# Designing a minibinder against acetolactate synthase

The site on this acetolactate synthase from Marivita poses a problem of mixed chemistry. Aromatic side chains and loop backbone lie among acidic residues and an arginine, so a binder has to cover greasy surface without leaving polar groups stranded.

The target sequence, which may be one domain of the enzyme: MMLALPVFASEPLDVPSGQPVTFHEMLWDRPGNGLVYRFRFVTPEIGQDGREYEDVEIDMHHLCETFAIPRLSPDVGPQPNQIVISFSQEETEFGVATEDVTQFFEAYRVEDETCILEFF

The starting binder, of 86 residues: QEYRASLNRPRLEDGQQAFVAVRDEDDRLVATIMLRRRDGVVSNNPTLYLPPVPIEVTVSDDVSVRIDEDGNTELTVDGETKTKRR

Predicted structure:
Amino acid sequence: MMLALPVFASEPLDVPSGQPVTFHEMLWDRPGNGLVYRFRFVTPEIGQDGREYEDVEIDMHHLCETFAIPRLSPDVGPQPNQIVISFSQEETEFGVATEDVTQFFEAYRVEDETCILEFF
Amino acid sequence: QEYRASLNRPRLEDGQQAFVAVRDEDDRLVATIMLRRRDGVVSNNPTLYLPPVPIEVTVSDDVSVRIDEDGNTELTVDGETKTKRR
């Protein structure tokens, strides 16, 4: 008997706007200003001719609370100073400023399993 | 030491965001800066990866960033300077 398992790409995530969202990667580091988690997503519908920041900012908050907070590792330290949610029109390498790819970012602090928008 | 900055968009219009990567001569990531212009206000969110040394870079035609040894940032946009204390 032979089982052939399909190879799947990342499954889309459900978000309030209904846009397609796929998880790309989680990064964390301890820069000089404390622990930062970065959750990076691919969102092909964002951009000037598509969904604007105001249309999808609710999705970033939703993902912060429902996707990011459950995935914080207690082994790396206390609560993070910041959770950064990033949307990118297409996959990009972190630390590379890829021209002509629309990206949206939001930063949060965590309070009682709630993401509080940090003004930046 | 020489730093170079790259920006993922040439201009920062209202309602837009930009990402800046700052690297040293050895191609080490020194800082990342998220920029946002919203309702006429420009703000930034820096992450510093190296110990505190002053960083000053021009990141586009109308945007420059200075980060001092304490991590405080000065953002100049269209000739107007704003300071964010850490």

Every structure and every change in binding described here is computed, and none is measured. Each design adds several swaps to the working design, the best so far, and is compared with it. Swapped residues belong to the binder, and the partners they touch belong to the target. Both chains have an R38, so that name always comes with its owner.

## The aromatic patch and the target's arginine

Design 1 makes F19N, L29V and L35I. F19, on the binder's second strand, lies against the target's F94–A97 loop and F105. L29 rests on G95, and L35 grazes F120. Binding after these swaps is predicted to be much weaker, and no reliable pose emerges. Replacing a broad ring with a small polar amide is the likeliest cause, though it is not tested alone. The start remains the working design.

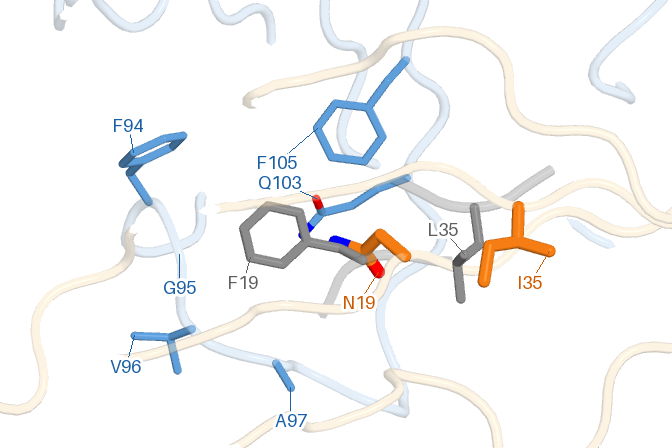
F19N and L35I near target F94–A97 and F105, with old side chains gray, new ones orange and target residues blue. Throughout, dashed lines are the polar contacts of just the one model drawn; the text counts only contacts that most of the models share.

Design 2 makes G15N, Q16E and M34E. G15 and Q16 have no lasting partners, while M34, on the third strand, sits against V84, F105 and F120. In this variant, the predicted interaction is strengthened. E34 gives up V84, keeps both rings and forms a salt bridge with target R38; N15 brushes E54, and E16 stays free. Elsewhere, binder T32, N45 and L48 gain hydrogen bonds, while Q17 stops packing on F105. Glutamate plausibly suits a spot that offers both nonpolar surface and a positive charge, but the credit is shared. All three swaps enter the working design.

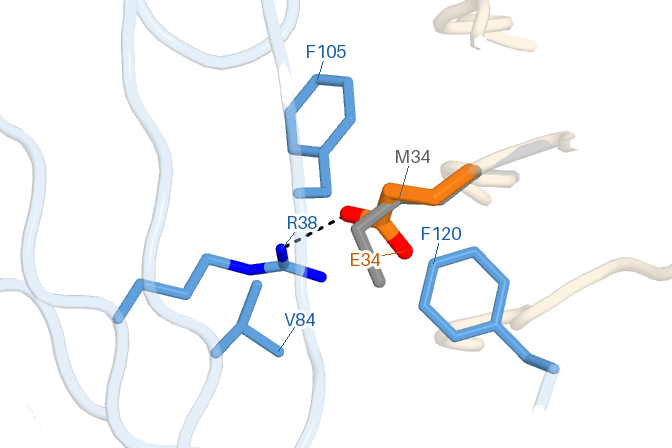
M34E beside target R38, V84, F105 and F120.

Design 3 makes E34D, R38A and N45K. E34 pairs with target R38, binder R38 pairs with E57, and N45 hydrogen-bonds to Q82 and leans on F120. What these swaps do is sharply reduce predicted binding, leaving the complex unsettled. Alanine cannot form a salt bridge, and the shorter aspartate may fall short of one. The working design stays as it is.

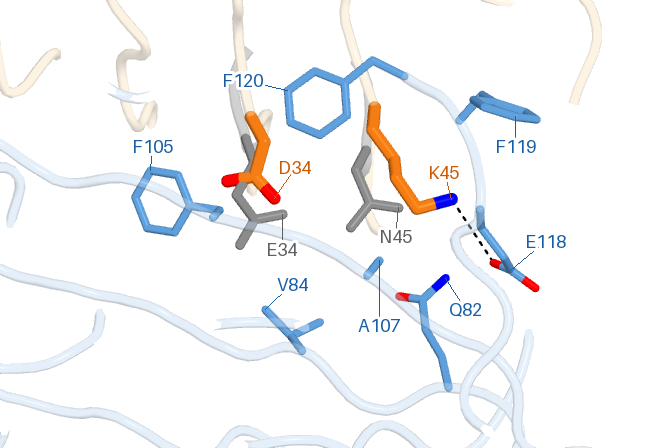
N45K and E34D near target Q82, V84, F105 and F120.

Design 4 makes S6V, L7Y, F19W and Y49M. S6 and L7 skim A97, and L7 also E99. F19 covers the F94–A97 loop and F105, and Y49 lies on P31 and F94. Were the binder to take on these swaps, the expected result would be a large loss of binding, with no dependable placement. Tryptophan may fit the loop poorly, and methionine lacks tyrosine's flat ring. The set is dropped.

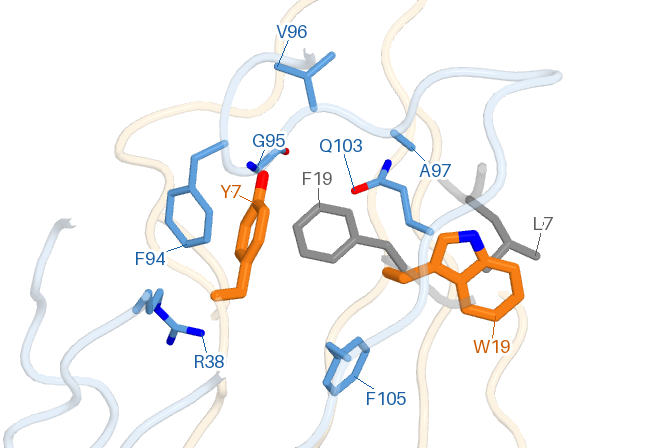
F19W and L7Y near target F94–A97, Q103 and F105.

## Backbone partners and the middle strands

Design 5 makes N15R, Q17M, L35W and L48N. N15 and L35 only graze E54 and F120, respectively. Q17 touches Y53 and F104 and hydrogen-bonds to the F105 backbone, while the L48 backbone bonds to G32 and N33. With these swaps, the binder ends up binding far worse in the model, and its position is uncertain. Methionine cannot stand in for glutamine's amide, which may be part of the cost. Nothing is kept.

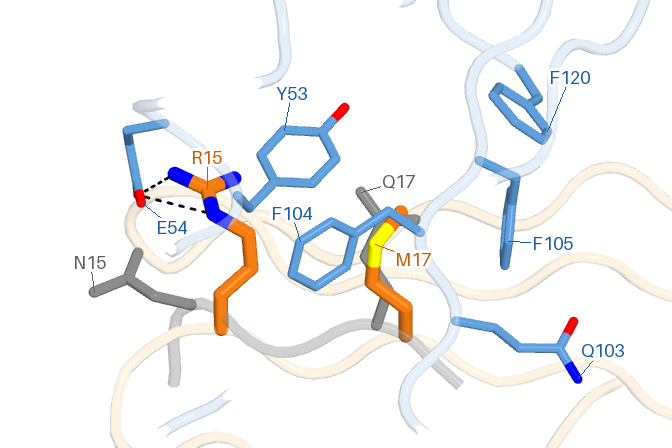
Q17M and N15R near target Y53, E54, F104 and F105.

Design 6 makes R9S, L29F, N45A and L48V. R9 brushes T102, L29 rests on G95, N45 meets Q82 and F120, and L48 lies along G32 and N33. Predicted binding after these swaps is much weaker, without a trustworthy pose. Alanine has no side-chain bond to offer Q82. Valine could still make the backbone bonds of L48, so its role is unclear. The working design is unchanged.

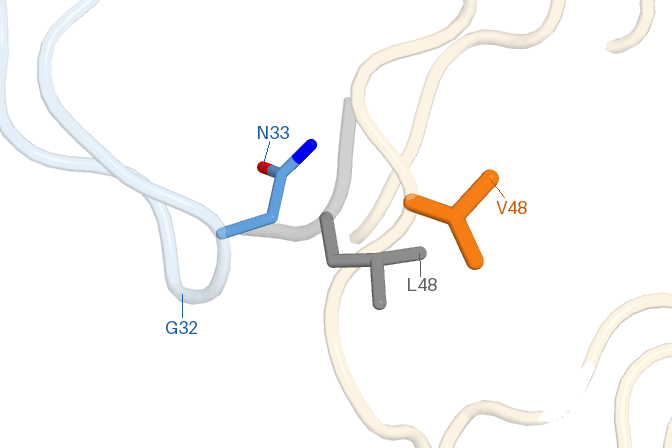
L48V beside target G32 and N33, overlaid on the working design's pose.

Design 7 makes A21V, E34M, N45S and T47E. A21 skims G95 and A97, E34 and T47 both engage target R38, and N45 bonds to Q82. T47 also touches P31. In this variant, the modelled interaction is greatly weakened, and no clear docking is found. Methionine at 34 gives a pose in the starting binder, so its return is unlikely to be the whole story. Glutamate at 47 may be too long despite its complementary charge. The swaps are discarded.

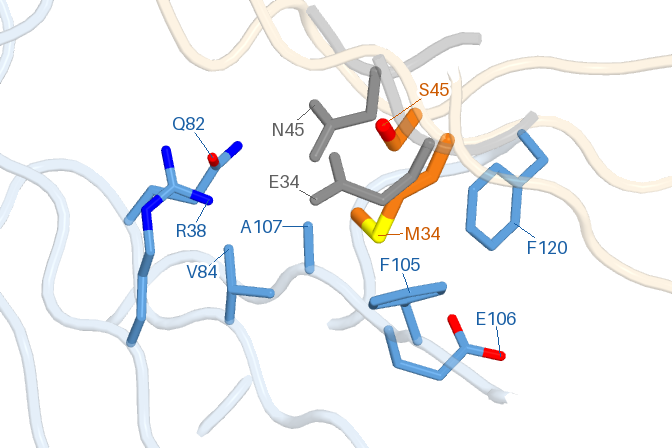
E34M and N45S near target R38, Q82, V84, F105 and F120.

Design 8 makes S6T, R9Y, F19I and R38H. S6 and R9 lightly touch A97 and T102, respectively. F19 spans the loop and F105, and binder R38 pairs with E57. These swaps cut predicted binding steeply and leave the pose in doubt. Isoleucine is greasy but not flat, and short, mostly neutral histidine is probably a poor partner for E57. None carries forward.

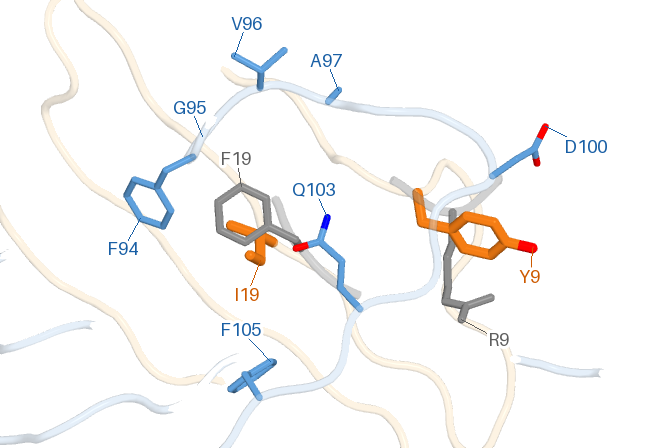
F19I and R9Y near target F94–A97, D100 and F105.

Design 9 makes A21I, T32P and R36Q. A21 grazes G95 and A97, and T32 bonds to target R38 and touches F94. R36 forms a salt bridge with E106, bonds to Y53 and the F105 backbone, and rests on F120. Adopting these swaps would bring a large predicted loss of binding, with no credible complex. Glutamine removes the charge facing E106, and proline, lacking a backbone NH, may disrupt the third strand. The working design stands.

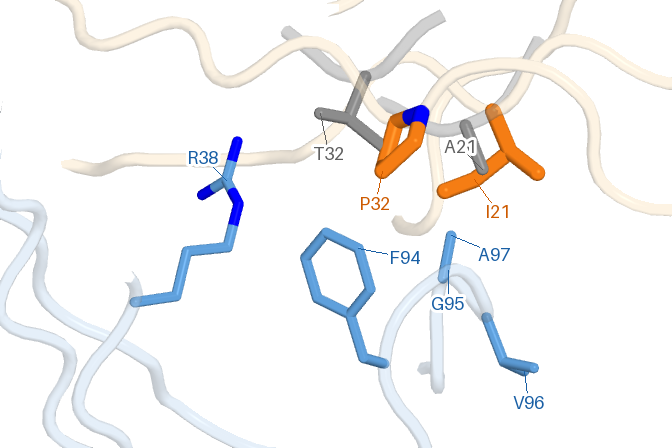
T32P and A21I near target R38 and F94–A97, overlaid on the working design's pose.

## The surface around F105 and F120

Design 10 makes L7D, A18N and E34F. L7 skims A97 and E99, A18 skims F105, and E34 joins target R38, F105 and F120. As for this set, the binder is expected to bind far worse, and it finds no definite position. Phenylalanine might seem a match for the neighbouring rings, but it offers the arginine no countercharge. Aspartate at 7 may also repel E99. The set is left behind.

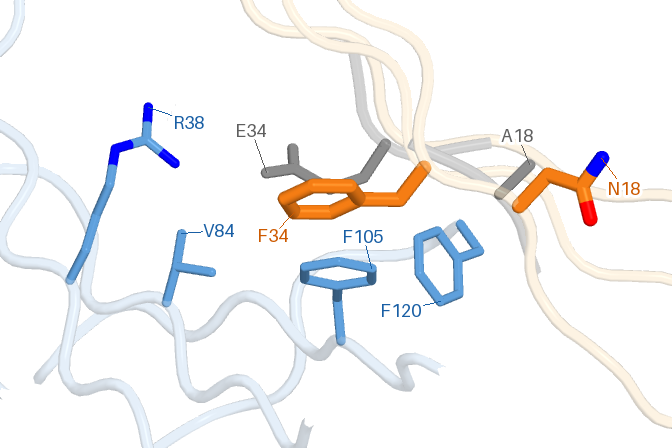
E34F and A18N near target R38, V84, F105 and F120.

Design 11 makes R23K, E34Y and L35R. R23 hydrogen-bonds to the G95 backbone, E34 holds its salt bridge beside the rings, and L35 brushes F120. Computed binding after these swaps is much weaker, and the arrangement is unresolved. Tyrosine adds bulk and removes charge at 34, while lysine may not reach G95 as arginine does. The working design is retained.

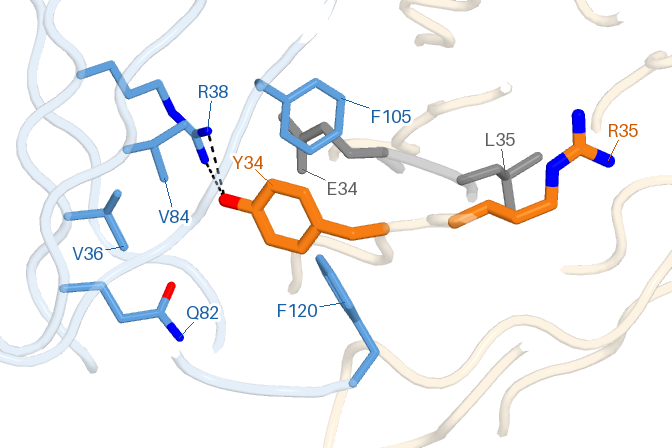
E34Y and L35R near target R38, V84, F105 and F120.

## The flanking loops and helical edge

Design 12 makes N8S, R9Q, L48I and Y49K. N8 rests on A97, R9 grazes T102, L48 lies along G32 and N33, and Y49 covers P31 and F94. In this variant, the predicted interaction is severely weakened, with no reliable pose. Lysine at 49 removes a ring and may bring positive charge close to target R38. The swaps are not taken up.

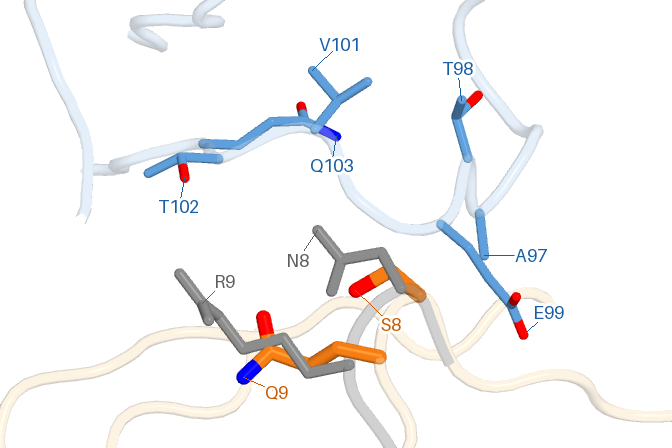
N8S and R9Q near target A97–Q103, overlaid on the working design's pose.

Design 13 makes Q17V, E34Y, R36N and L48S. Q17 and R36 both bond to the F105 backbone, E34 and R36 form salt bridges with target R38 and E106, respectively, and L48 meets G32 and N33. What this set does is greatly reduce modelled binding, leaving no convincing placement. Removing both charges along with the Q17 amide probably costs too much polar pairing. The working design does not change.

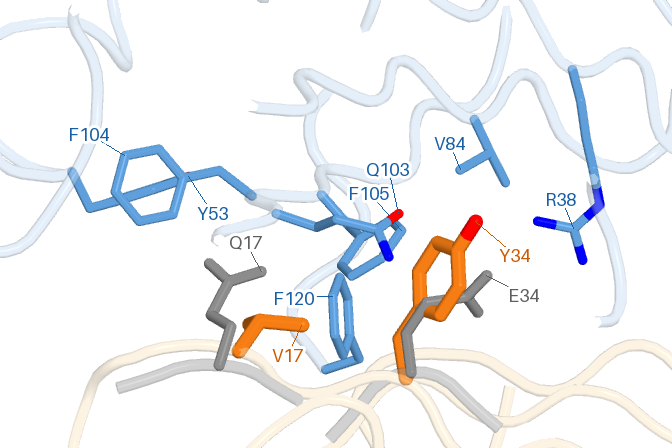
E34Y and Q17V near target R38, Y53, F104 and F105, overlaid on the working design's pose.

Design 14 makes D39N, P46V, T47S and P52G. D39 and P52 have no persistent partners. The P46 backbone bonds to N33, and T47 touches P31 and bonds to target R38. Were the binder to take on these swaps, the result would be a predicted improvement in binding. S47 keeps both partners, while V46, N39 and G52 make no lasting contact. Binder N8 trades packing on A97 for bonds to the D100 and V101 backbone, and N15 gains a bond to E52. F19 loses F94, and T32 loses its bond to target R38. Removing the prolines may let the binder settle differently, though no swap is isolated. All four join the working design.

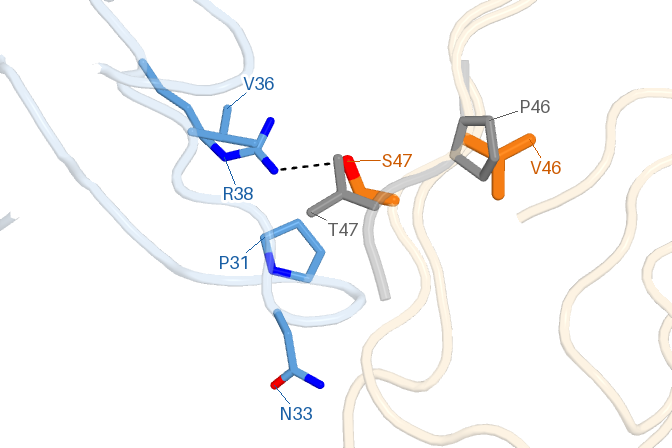
T47S and P46V near target P31, N33 and R38.

## The glycine loop and the target's C-terminus

Design 15 makes F19M, S43Q and N44R. F19 now covers G95–A97 and F105, S43 rests on F120, and N44 skims F119 and F120. With these swaps, the binder ends up with far worse predicted binding. M19 keeps the same partners, Q43 adds F119, and R44 still only skims the rings. R36 loses a bond to the F119 backbone. These contacts hardly explain so large a drop, although flexible methionine may fit less snugly than a ring. The set is dropped.

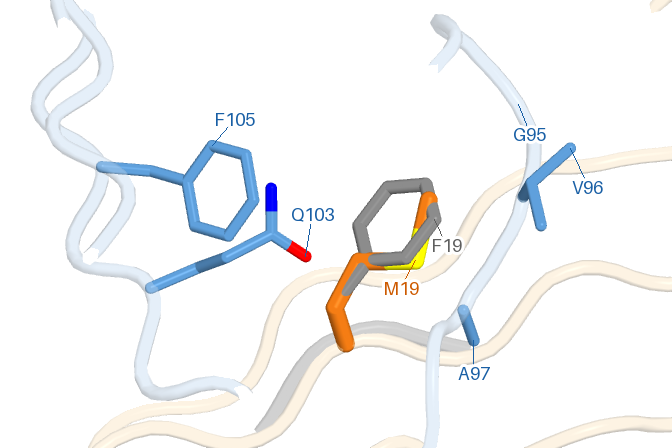
F19M against target G95–A97, Q103 and F105.

Design 16 makes A21F, R38L and N44I. A21 grazes G95 and A97, binder R38 pairs with E57, and N44 brushes F119 and F120. Binding after these swaps is expected to be much weaker. F21 spreads over F94–A97, L38 meets Y53, and I44 meets F120. Binder F19 and T32 add packing, and E34 regains a salt bridge with target R38 that the working design no longer shows. However, the E57 bridge disappears, as do the hydrogen bonds of N8 and N15. Extra packing apparently cannot repay those losses. The working design stands.

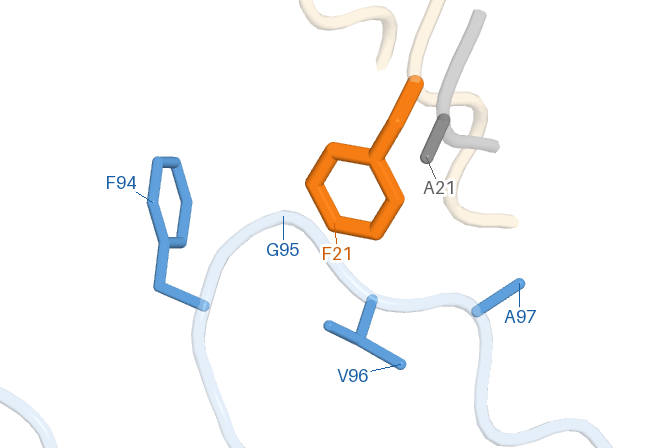
A21F against target F94, G95, V96 and A97.

Design 17 makes Q17S, R38L, K82R and K84L. Q17 touches F104 and F105 and bonds to the F105 backbone, and binder R38 pairs with E57. On the eighth strand, K82 has no regular partner, while K84 rests on F120 and bonds to its backbone. In this variant, the computed interaction is greatly weakened and the pose is doubtful. The leucines cannot make the old polar contacts, and serine may be too short. Nothing is kept.

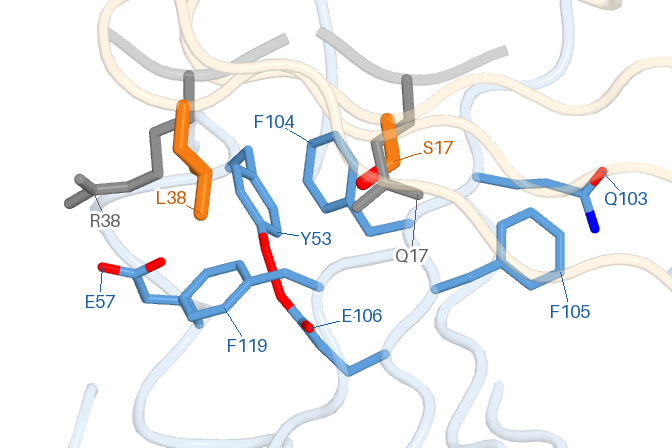
Q17S and R38L near target Y53, E57, F104 and F105, overlaid on the working design's pose.

Design 18 makes L7M, F19Y, L29W and Y49W. L7 skims A97 and E99, F19 covers G95–A97 and F105, and L29 rests on G95. Y49 bonds to D29 and target R38 and lies on D29 and P31. What these swaps do is reduce predicted binding by a wide margin. Y19 adds F94 and a bond to the G95 backbone, W29 shifts to F94, and M7 grazes only A97. W49 keeps just its packing on D29. Binder N8 and A21 gain packing, while N15 leaves E54 and R36 loses its F119 bond. Losing the hydroxyl at 49 may outweigh the gains. The swaps are discarded.

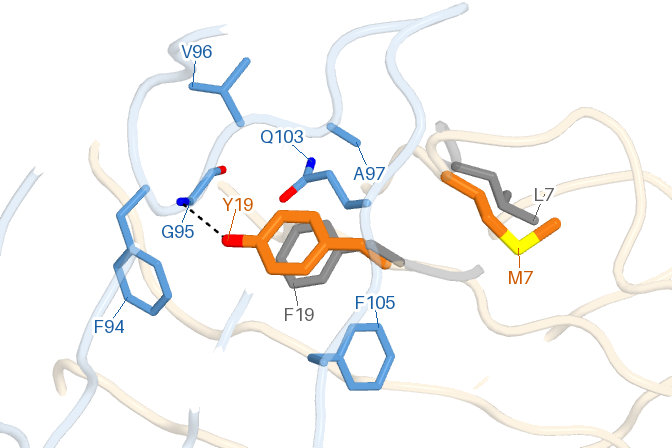
F19Y and L7M near target F94–A97, Q103 and F105.

Design 19 makes Q17E, R36N and K82F. Q17 bonds to the F105 backbone, and K82 is free of the target. R36 pairs with E106, touches Y53 and F119, and bonds to the F119 backbone. Taking on these swaps would mean a large predicted loss of binding, with no secure pose. Both Q17E and R36N make the binder more negative beside an acidic surface, which is a plausible cause. The working design is retained.

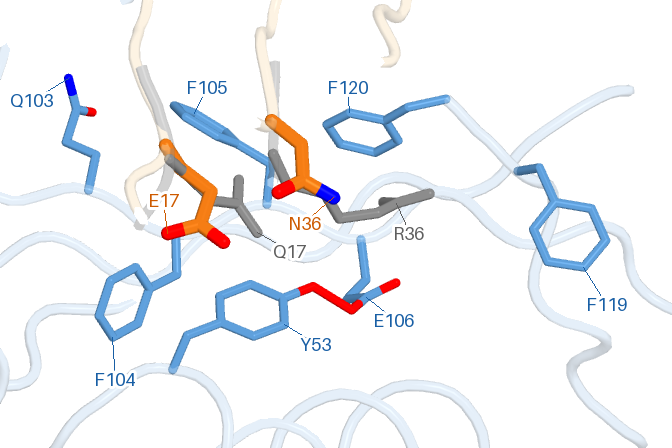
Q17E and R36N near target Y53, F105, E106 and F119.

## What this target asks of a binder

Design 14 is the best overall, carrying G15N, Q16E, M34E, D39N, P46V, T47S and P52G. It is predicted to bind far better than the start, and its modelled interface is well defined.

The final sequence: QEYRASLNRPRLEDNEQAFVAVRDEDDRLVATIELRRRNGVVSNNVSLYLPGVPIEVTVSDDVSVRIDEDGNTELTVDGETKTKRR

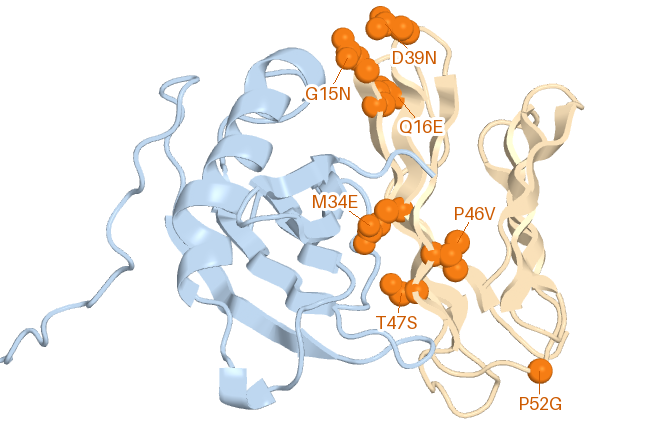
The final complex, with the target pale blue, the binder pale orange and side chains that differ from the start as orange spheres.

Since swaps always come in groups, the preference at each position is an inference. The predictions favor a compact nonpolar centre, with binder F19 over target G95–A97 and F105, L29 on G95, and a small residue at 21. They favor glutamate at 34, although its salt bridge comes and goes and only its packing on F105 persists in the final model.

Around that centre, they favor polar side chains with suitable reach. Binder R36 and R38 answer target E106 and E57, while Q17, R23 and K84 bond to the backbone of F105, G95 and F120, respectively. Binder N15 and N45 meet E52 and Q82, and N8 and L48 pair backbone to backbone with D100 and G32. Target R38 is served by a small hydroxyl residue at 47 and by Y49, which also bonds to D29.

The predictions disfavor sets that replace F19, put a ring at 34, remove the charge at 36 or 38, or trade hydrogen bonds for more greasy contact.